# Reviewing a minibinder against D-aminoacyl-tRNA deacylase

An exposed leucine, flanked along its helix by aspartates, marks this site on bacterial D-aminoacyl-tRNA deacylase. Prolines and other nonpolar side chains lie nearby, with further aspartates and arginines around the edge.

Target sequence: MRVVLQRVSEASVLVDGEVVGAIGPGRGLLLFVGFTHGDGPDVLPRMADKILRLRIFADSAGKMNLSALDVGASLLVVSQFTLYADIRQGRRPSFTDALPPDPAALLFDAFVRELRSSGLTVSTGRFGAHMEVRLVNDGPVTLFLDDRELWPKGD

Starting binder, 63 residues: SKLLYRSEDKKALVMEYKGRYYLRIKGIEDVNESLWTFTKDGDTVTVTSPDGSIVLTLTYIDF

A model of the two together, with the target as the first chain:
Amino acid sequence: MRVVLQRVSEASVLVDGEVVGAIGPGRGLLLFVGFTHGDGPDVLPRMADKILRLRIFADSAGKMNLSALDVGASLLVVSQFTLYADIRQGRRPSFTDALPPDPAALLFDAFVRELRSSGLTVSTGRFGAHMEVRLVNDGPVTLFLDDRELWPKGD
Amino acid sequence: SKLLYRSEDKKALVMEYKGRYYLRIKGIEDVNESLWTFTKDGDTVTVTSPDGSIVLTLTYIDF
């Protein structure tokens, strides 16, 4: 499971010119989420808790000491299978490491439910659609999260 | 131990993992699986909505 996290002041997703999900203006996170072969439901609570508790929002002194939970951030969650692109051979990306759409859609929905259990506002894109994603990165702050790096086997 | 099931029209998906069910239905957002009834019989899972108005039969698929 991979997540690209951006701290945003606003973000939106358009499908066929229509807004299907949006957050802001205000304090927010945009999450691009992808799954690989062997991913299951067990990682979803761990990744959600990690994201919600990361201290990446400024306090009154301007230090990154506050979490999304502390500030009541809004979340926009967007499916992104291309996080599992293999670009090591040739100039054409391979997506064979991405989990197939059906199991990926189930895990994506389960992940959104984990995030919503926090009581924060959670909006989504449209799984499997061509999406136009608009954002203002506020910082900038961009993090890459991989469950295999965060929680190596046996942790 | 992840088992995937799909409806004939491909609009509904179920994952069974460690005795828990995860449900996706196209056009229904925010499904709370804890409020739905899941009945397994061999390679088939029957899903019933909380009010009984939706009854779906899903068949095991290899993925």
């Amino acid at each position: 499971m991979r997540v690209v996290l951006q701290r945003v002041s606003e973000a939106s997703v358009l499908v066929d010119g229509e807004v299907v999900g949006a957050i802001g203006p205000g304090r927010g996170l945009l999450l691009f989420v992808g799954f690989t072969h062997g991913d299951g439901p067990d990682v979803l609570p761990r990744m959600a808790d990690k994201i919600l508790r990361l201290r990446i929002f400024a306090d009154s002194a301007g230090k990154m000491n506050l979490s999304a939970l502390d500030v009541g951030a809004s979340l926009l969650v967007v499916s992104q299978f291309t996080l599992y692109a293999d670009i090591r051979q040739g100039r054409r990306p391979s997506f064979t490491d991405a989990l197939p759409p059906d199991p990926a859609a189930l895990l994506f929905d389960a992940f959104v439910r984990e995030l919503r259990s926090s009581g924060l506002t959670v909006s989504t894109g449209r799984f499997g659609a061509h999406m136009e994603v608009r954002l203002v990165n506020d910082g900038p702050v961009t993090l890459f999260l991989d469950d295999r790096e965060l929680w190596p086997k046996g942790d | 131990s992840k088992l995937l099931y799909r409806s004939e029209d491909k609009k509904a998906l179920v994952m069974e993992y460690k005795g828990r069910y995860y449900l996706r239905i196209k056009g229904i957002e925010d499904v709370n699986e804890s409020l739905w009834t899941f009945t397994k019989d061999g390679d088939t899972v029957t899903v019933t909505s909380p009010d009984g108005s939706i009854v779906l039969t899903l068949t095991y698929i290899d993925f």

That leucine is target Leu106, between Asp102 and Asp109. The binder lays its strands across this helix and reaches a neighbouring target segment running from Asp39 to Asp42. All structures and outcomes here are computed, with each replacement judged from a predicted interface rather than by experiment. Every variant is made from, and compared with, the current lead, initially the starting binder.

## 1. p.Tyr17Arg

Binder Tyr17, on the second strand, rests against target Pro41 and Asp42 and hydrogen bonds to the aspartate. Replacing it with arginine is predicted to impair binding. Arg17 touches the same residues and forms a salt bridge with Asp42, which suggests that an exposed charge pair does not make up for the ring's fit against the proline.

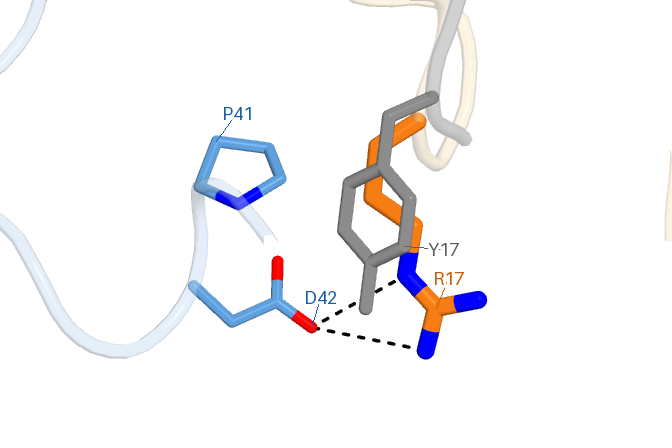
Close-up of p.Tyr17Arg, with the old side chain gray, the new one orange, and target Pro41 and Asp42 blue. Here and below, any dashes link polar atoms that lie close in one sampled model; a bond that most other predictions lack is treated as absent in the text.

## 2. p.Lys2Thr

Threonine replaces binder Lys2, a loop residue that lies against target Asp39 and hydrogen bonds to its backbone. The predicted effect is neutral, and the current lead stays. Thr2 makes no lasting contact with the target, so the lysine's contacts probably contribute little.

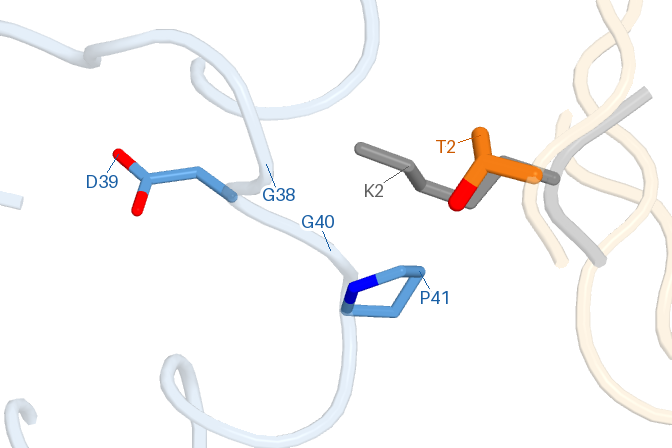
The p.Lys2Thr replacement beside target Gly38, Asp39, Gly40 and Pro41.

## 3. p.Arg6Asn/p.Met15Asn

Binder Arg6, on the first strand, forms a salt bridge with target Asp102, while Met15, on the second, nestles among target Pro41, Pro103, Leu106 and Leu107. With asparagine at both positions, the modelled interaction gets far weaker. The binder can no longer be placed reliably. Losing a charge pair and putting a polar amide into a nonpolar patch could each be costly, but this variant cannot separate them.

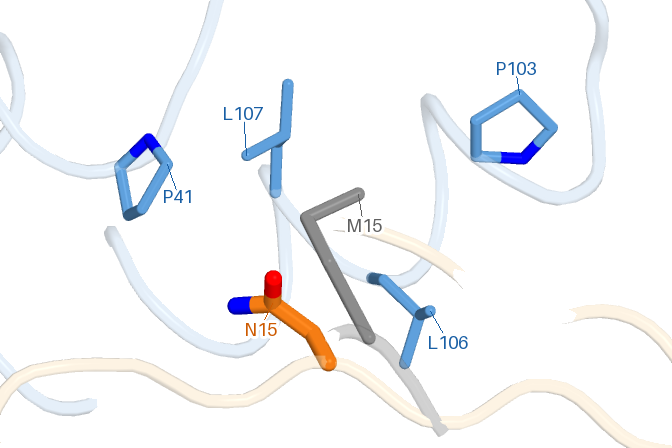
The p.Met15Asn replacement among target Pro41, Pro103, Leu106 and Leu107.

## 4. p.Lys18Arg

Binder Lys18, in a loop, pairs with target Asp42, and arginine keeps its positive charge. The variant is predicted to bind worse. Arg18 still forms the salt bridge, so the contacts leave the loss unexplained.

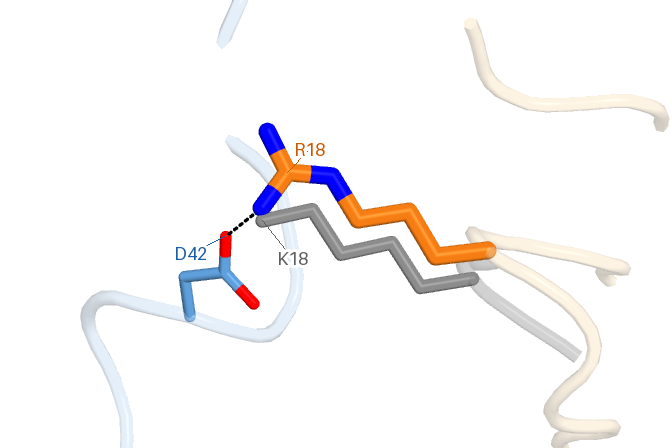
The p.Lys18Arg replacement next to target Asp42.

## 5. p.Met15Val

Valine replaces binder Met15 in the patch formed by target Pro41, Pro103, Leu106 and Leu107. This is predicted to destabilize the complex severely, and no dependable binding arrangement emerges. Nonpolar character alone seems insufficient: a short, branched valine probably cannot reach across the patch as a flexible methionine does.

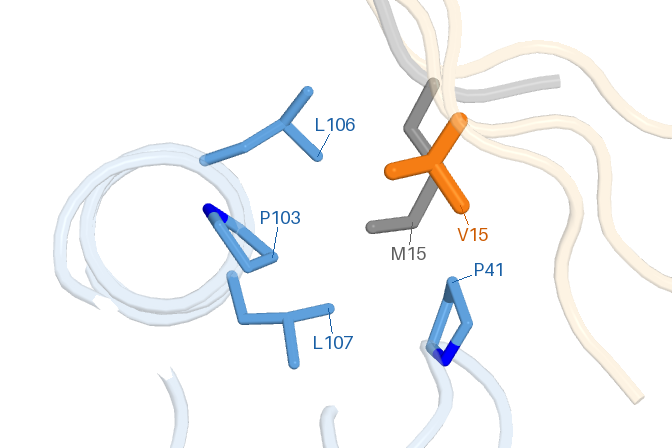
The p.Met15Val replacement with target Pro41, Pro103, Leu106 and Leu107.

## 6. p.Arg24Pro

Binder Arg24, on the third strand, lies along target Ala105, Leu106 and Asp109 and forms a salt bridge with the aspartate. The predicted effect of proline here is strongly negative, and the binder's position becomes uncertain. Besides removing the long side chain, proline lacks a backbone amide hydrogen and restricts backbone angles, so it may distort the strand.

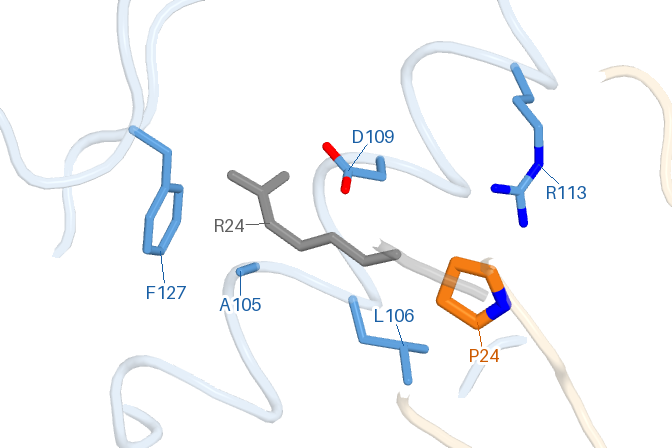
The p.Arg24Pro replacement near target Ala105, Leu106, Asp109, Arg113 and Phe127.

## 7. p.Arg24Phe

Phenylalanine now takes the place of binder Arg24, the charged partner of target Asp109. Predicted binding is essentially unchanged, so the current lead keeps arginine. The ring rests on target Leu106 and Asp109, and binder Leu23 and Val31 gain backbone hydrogen bonds to target Arg113. The salt bridge appears replaceable, perhaps because aromatic packing and the new bonds compensate.

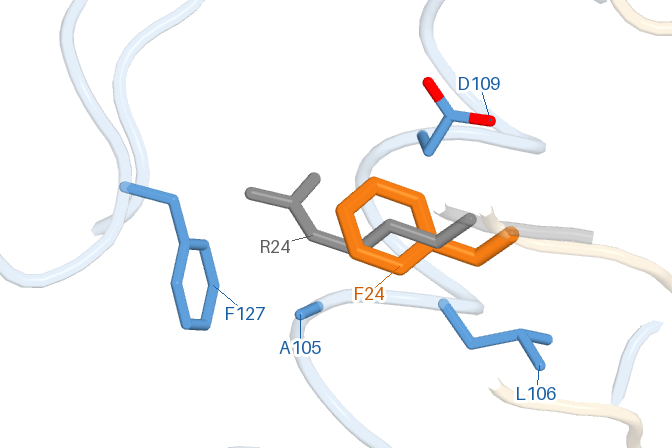
The p.Arg24Phe replacement with target Ala105, Leu106, Asp109 and Phe127.

## 8. p.Ser7Thr

Binder Ser7 sits in a loop without a persistent target contact, and threonine adds a methyl group. The modelled interaction stays about as strong, and the replacement is not kept. Thr7 does not engage the target either, which fits the neutral result.

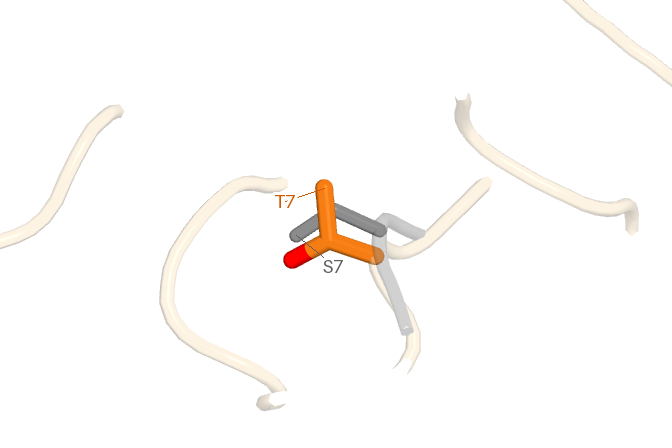
The p.Ser7Thr replacement, with no target residue near enough to draw.

## 9. p.Val14His/p.Arg24Lys

Binder Val14, on the second strand, only grazes target Leu106, whereas Arg24 contacts target Ala105, Leu106 and Asp109. Together, the replacements are predicted to impair binding. His14 remains marginal, and Lys24 keeps Ala105 and the Asp109 salt bridge but leaves Leu106. Elsewhere, binder Val31 gains a backbone hydrogen bond to target Arg113, while binder Lys2 and Met15 lose their packing against target Asp39 and Leu107, respectively. A shift in seating may be responsible, though neither replacement can be singled out.

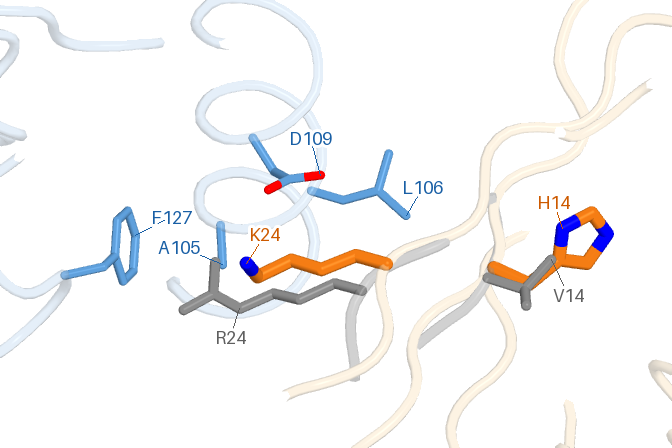
The p.Val14His/p.Arg24Lys replacements near target Ala105, Leu106, Asp109 and Phe127.

## 10. p.Lys2Met

Methionine, long but uncharged, replaces binder Lys2, which touches target Asp39 and bonds to its backbone. This variant is predicted to bind better and becomes the current lead. Met2 brushes target Asp39, Gly40, Pro41 and Leu107, and binder Val31 gains a backbone hydrogen bond to target Arg113. Since threonine here is neutral, removing the charge is unlikely to be the whole reason. Reaching the rim of the nonpolar patch may help, although these contacts are light.

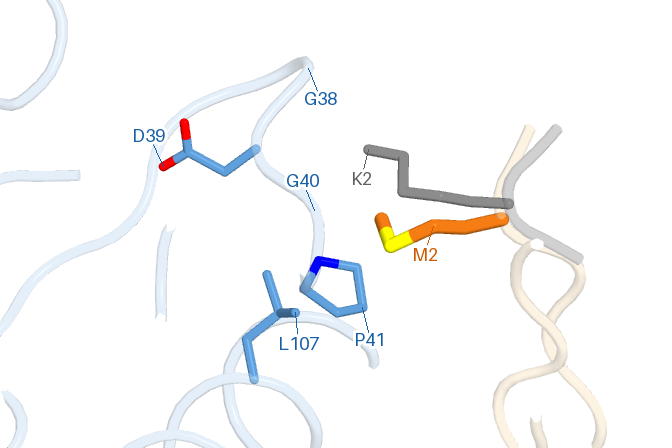
The p.Lys2Met replacement beside target Gly38, Asp39, Gly40, Pro41 and Leu107.

## 11. p.Arg6Gln/p.Arg24Pro

In the current lead, which now carries Met2, binder Arg6 pairs with target Asp102, and Arg24 touches target Ala105 and pairs with Asp109. Introducing glutamine and proline is predicted to destabilize the complex greatly. No trustworthy placement remains. Proline alone is very damaging in variant 6, so it could account for this result, leaving glutamine's share unknown.

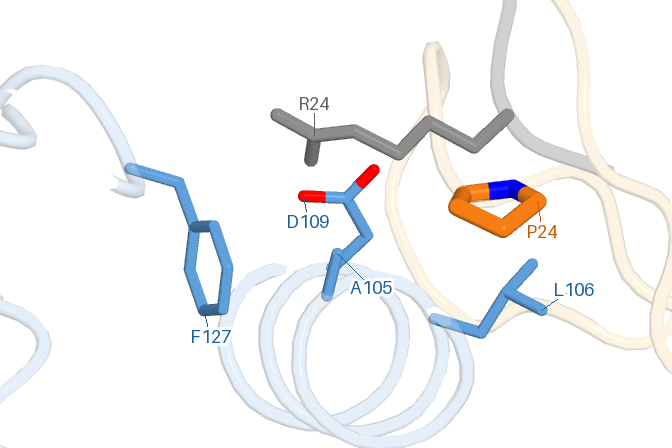
The p.Arg24Pro replacement, overlaid on the earlier design's pose, with target Ala105, Leu106, Asp109 and Phe127.

## 12. p.Arg6Thr

Only binder Arg6, the salt bridge partner of target Asp102, changes here. With threonine, the modelled interaction gets much weaker and the binding geometry is unresolved. This isolates position 6 as important, probably because a short, neutral side chain can neither reach the aspartate nor complement its charge.

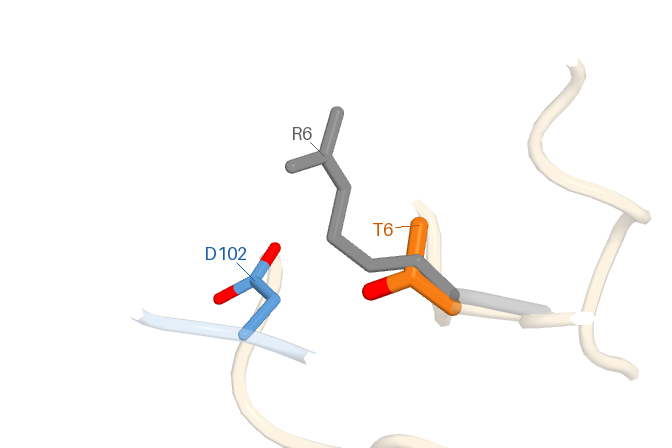
The p.Arg6Thr replacement, superimposed on the earlier design's pose, with target Asp102.

## 13. p.Leu13Val

Binder Leu13, on the second strand, presses against target Asp102 and Leu106. Valine is a carbon shorter and branches closer to the backbone. The variant is predicted to bind far worse, with no well-defined position on the target. Valine generally suits strands, so lost reach is a likelier cause than a disturbed backbone.

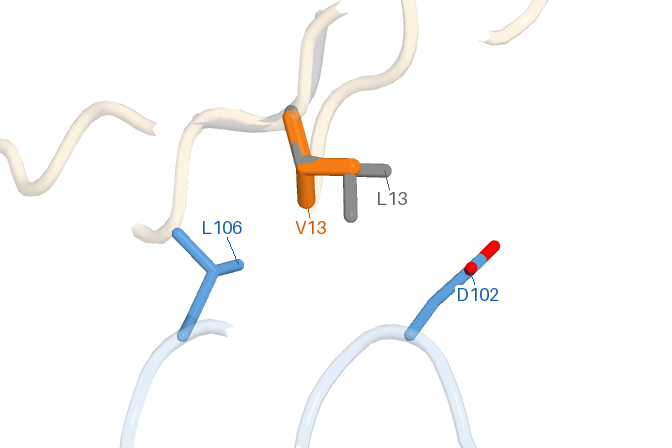
The p.Leu13Val replacement, laid onto the earlier design's pose, with target Asp102 and Leu106.

## 14. p.Lys18Ser

Serine replaces binder Lys18, the loop residue that forms a salt bridge with target Asp42. Predicted binding holds steady, and the current lead retains lysine. Ser18 has no sustained target contact, suggesting that this peripheral charge pair is dispensable, even though arginine at the same position is unfavorable.

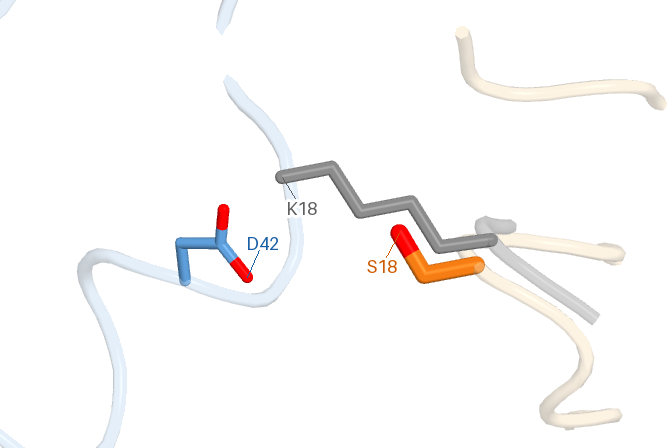
The p.Lys18Ser replacement near target Asp42.

## 15. p.Arg6Phe

Phenylalanine offers bulk without charge where binder Arg6 pairs with target Asp102. The predicted effect is sharply negative. Phe6 still touches Asp102 but cannot form a salt bridge. Binder Leu4 gains contact with target Pro103, while binder Arg24 stops packing against target Asp109. Taken with the threonine result, this suggests that position 6 needs positive charge as well as size.

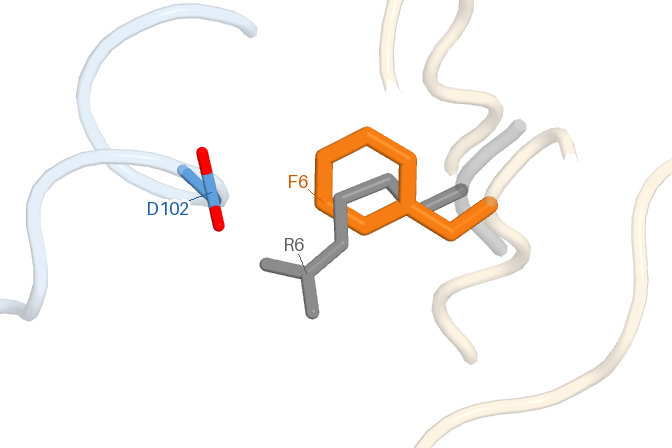
The p.Arg6Phe replacement beside target Asp102.

## 16. p.Tyr17Leu/p.Tyr22Ile

Binder Tyr17 contacts target Pro41 and hydrogen bonds to Asp42, while Tyr22, on the third strand, covers target Pro41 and Ala110. Making both aliphatic is predicted to impair binding severely. Leu17 retains only Pro41, and Ile22 adds Leu106 to the tyrosine's contacts.

The surrounding interface also rearranges. Binder Met15 trades target Pro41 for Pro103, which binder Leu4 now touches too. Binder Leu13 loses target Leu106, and binder Arg20 takes over from Lys18 in pairing with target Asp42. The rings may help seat the sheet around Pro41, but their separate roles are unresolved.

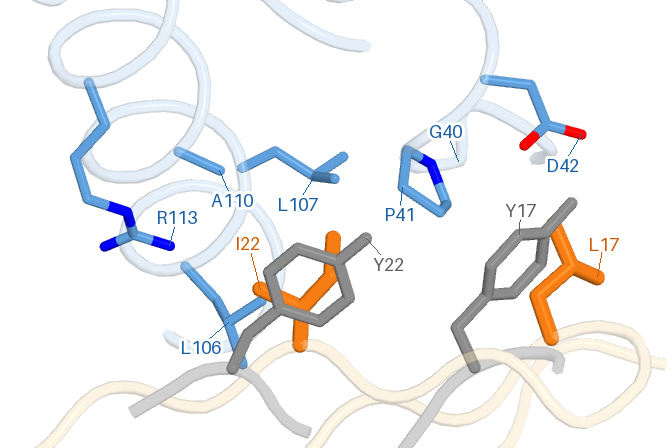
The p.Tyr17Leu/p.Tyr22Ile replacements with target residues including Pro41, Asp42, Leu106 and Ala110.

## 17. p.Leu13Ala

Alanine trims binder Leu13, which lies against target Asp102 and Leu106, to a methyl group. The modelled interaction becomes far weaker, and the binder's placement is unreliable. As with valine, the likely cause is a side chain too short to cover this part of the helix.

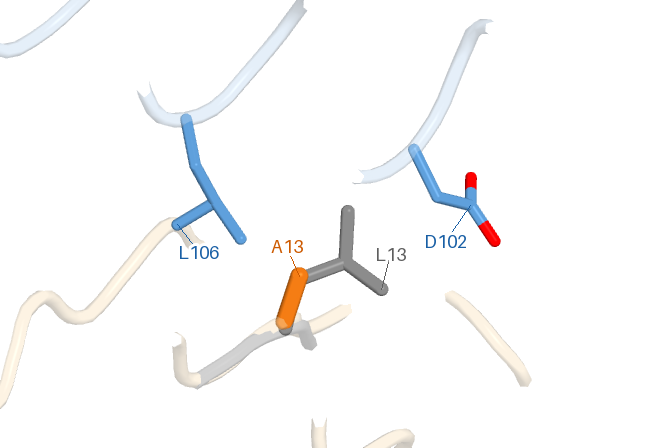
The p.Leu13Ala replacement, overlaid on the earlier design's pose, with target Asp102 and Leu106.

## 18. p.Lys26Asp/p.Val31Ile

Both replacements fall in binder loops, where Lys26 has no stable target contact and Val31 makes a backbone hydrogen bond to target Arg113. The pair is predicted to improve binding and is carried forward. Asp26 finds no steady partner, and Ile31 keeps the same bond, so the contacts do not explain the gain. An effect on loop shape or overall charge is possible, but neither replacement can be credited alone.

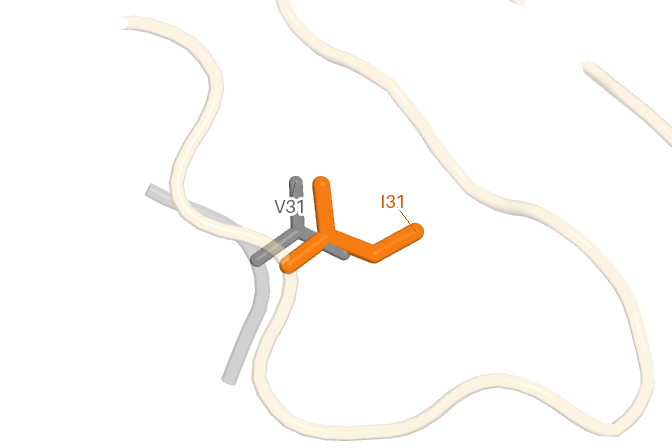
The p.Val31Ile replacement, with no target residue close enough to be shown.

## The resulting design and what the target wants

The best design overall is variant 18, which carries p.Lys2Met/p.Lys26Asp/p.Val31Ile. It is predicted to bind far better than the starting binder, and its interface is modelled with confidence.

Final sequence: SMLLYRSEDKKALVMEYKGRYYLRIDGIEDINESLWTFTKDGDTVTVTSPDGSIVLTLTYIDF

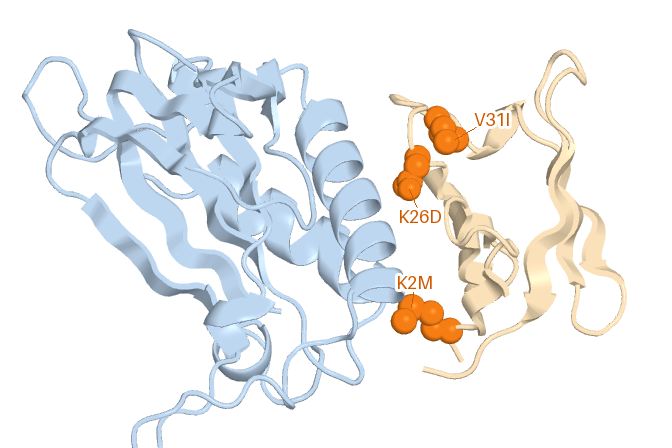
The whole final complex, with the target pale blue, the binder pale orange, and side chains that differ from the start as orange spheres.

The predictions favor a binder whose strands present long nonpolar side chains to the patch around target Leu106. Binder Leu13 covers target Asp102 and Leu106, and binder Met15 spans target Pro41, Leu106 and Leu107. Beside them, binder Arg6 supplies a long, positively charged partner for target Asp102. Every replacement tried at these positions brings a large predicted loss. Binder Tyr17 and Tyr22 are best kept as aromatic cover for target Pro41, although Tyr22 is never changed alone.

The edges allow more freedom. Binder position 24 accepts arginine or phenylalanine against target Asp109, and position 18 accepts lysine or serine. The models prefer methionine at position 2, and Asp26 with Ile31 as a pair. Binder Asp30 and Glu33 form salt bridges with target Arg116 and Arg113, respectively, but their importance is untested.

The predictions argue against shortening binder Leu13 or Met15, removing the charge of Arg6, making both tyrosines aliphatic, or placing proline at position 24. They also disfavor arginine at position 17 or 18, even though either forms a salt bridge with target Asp42.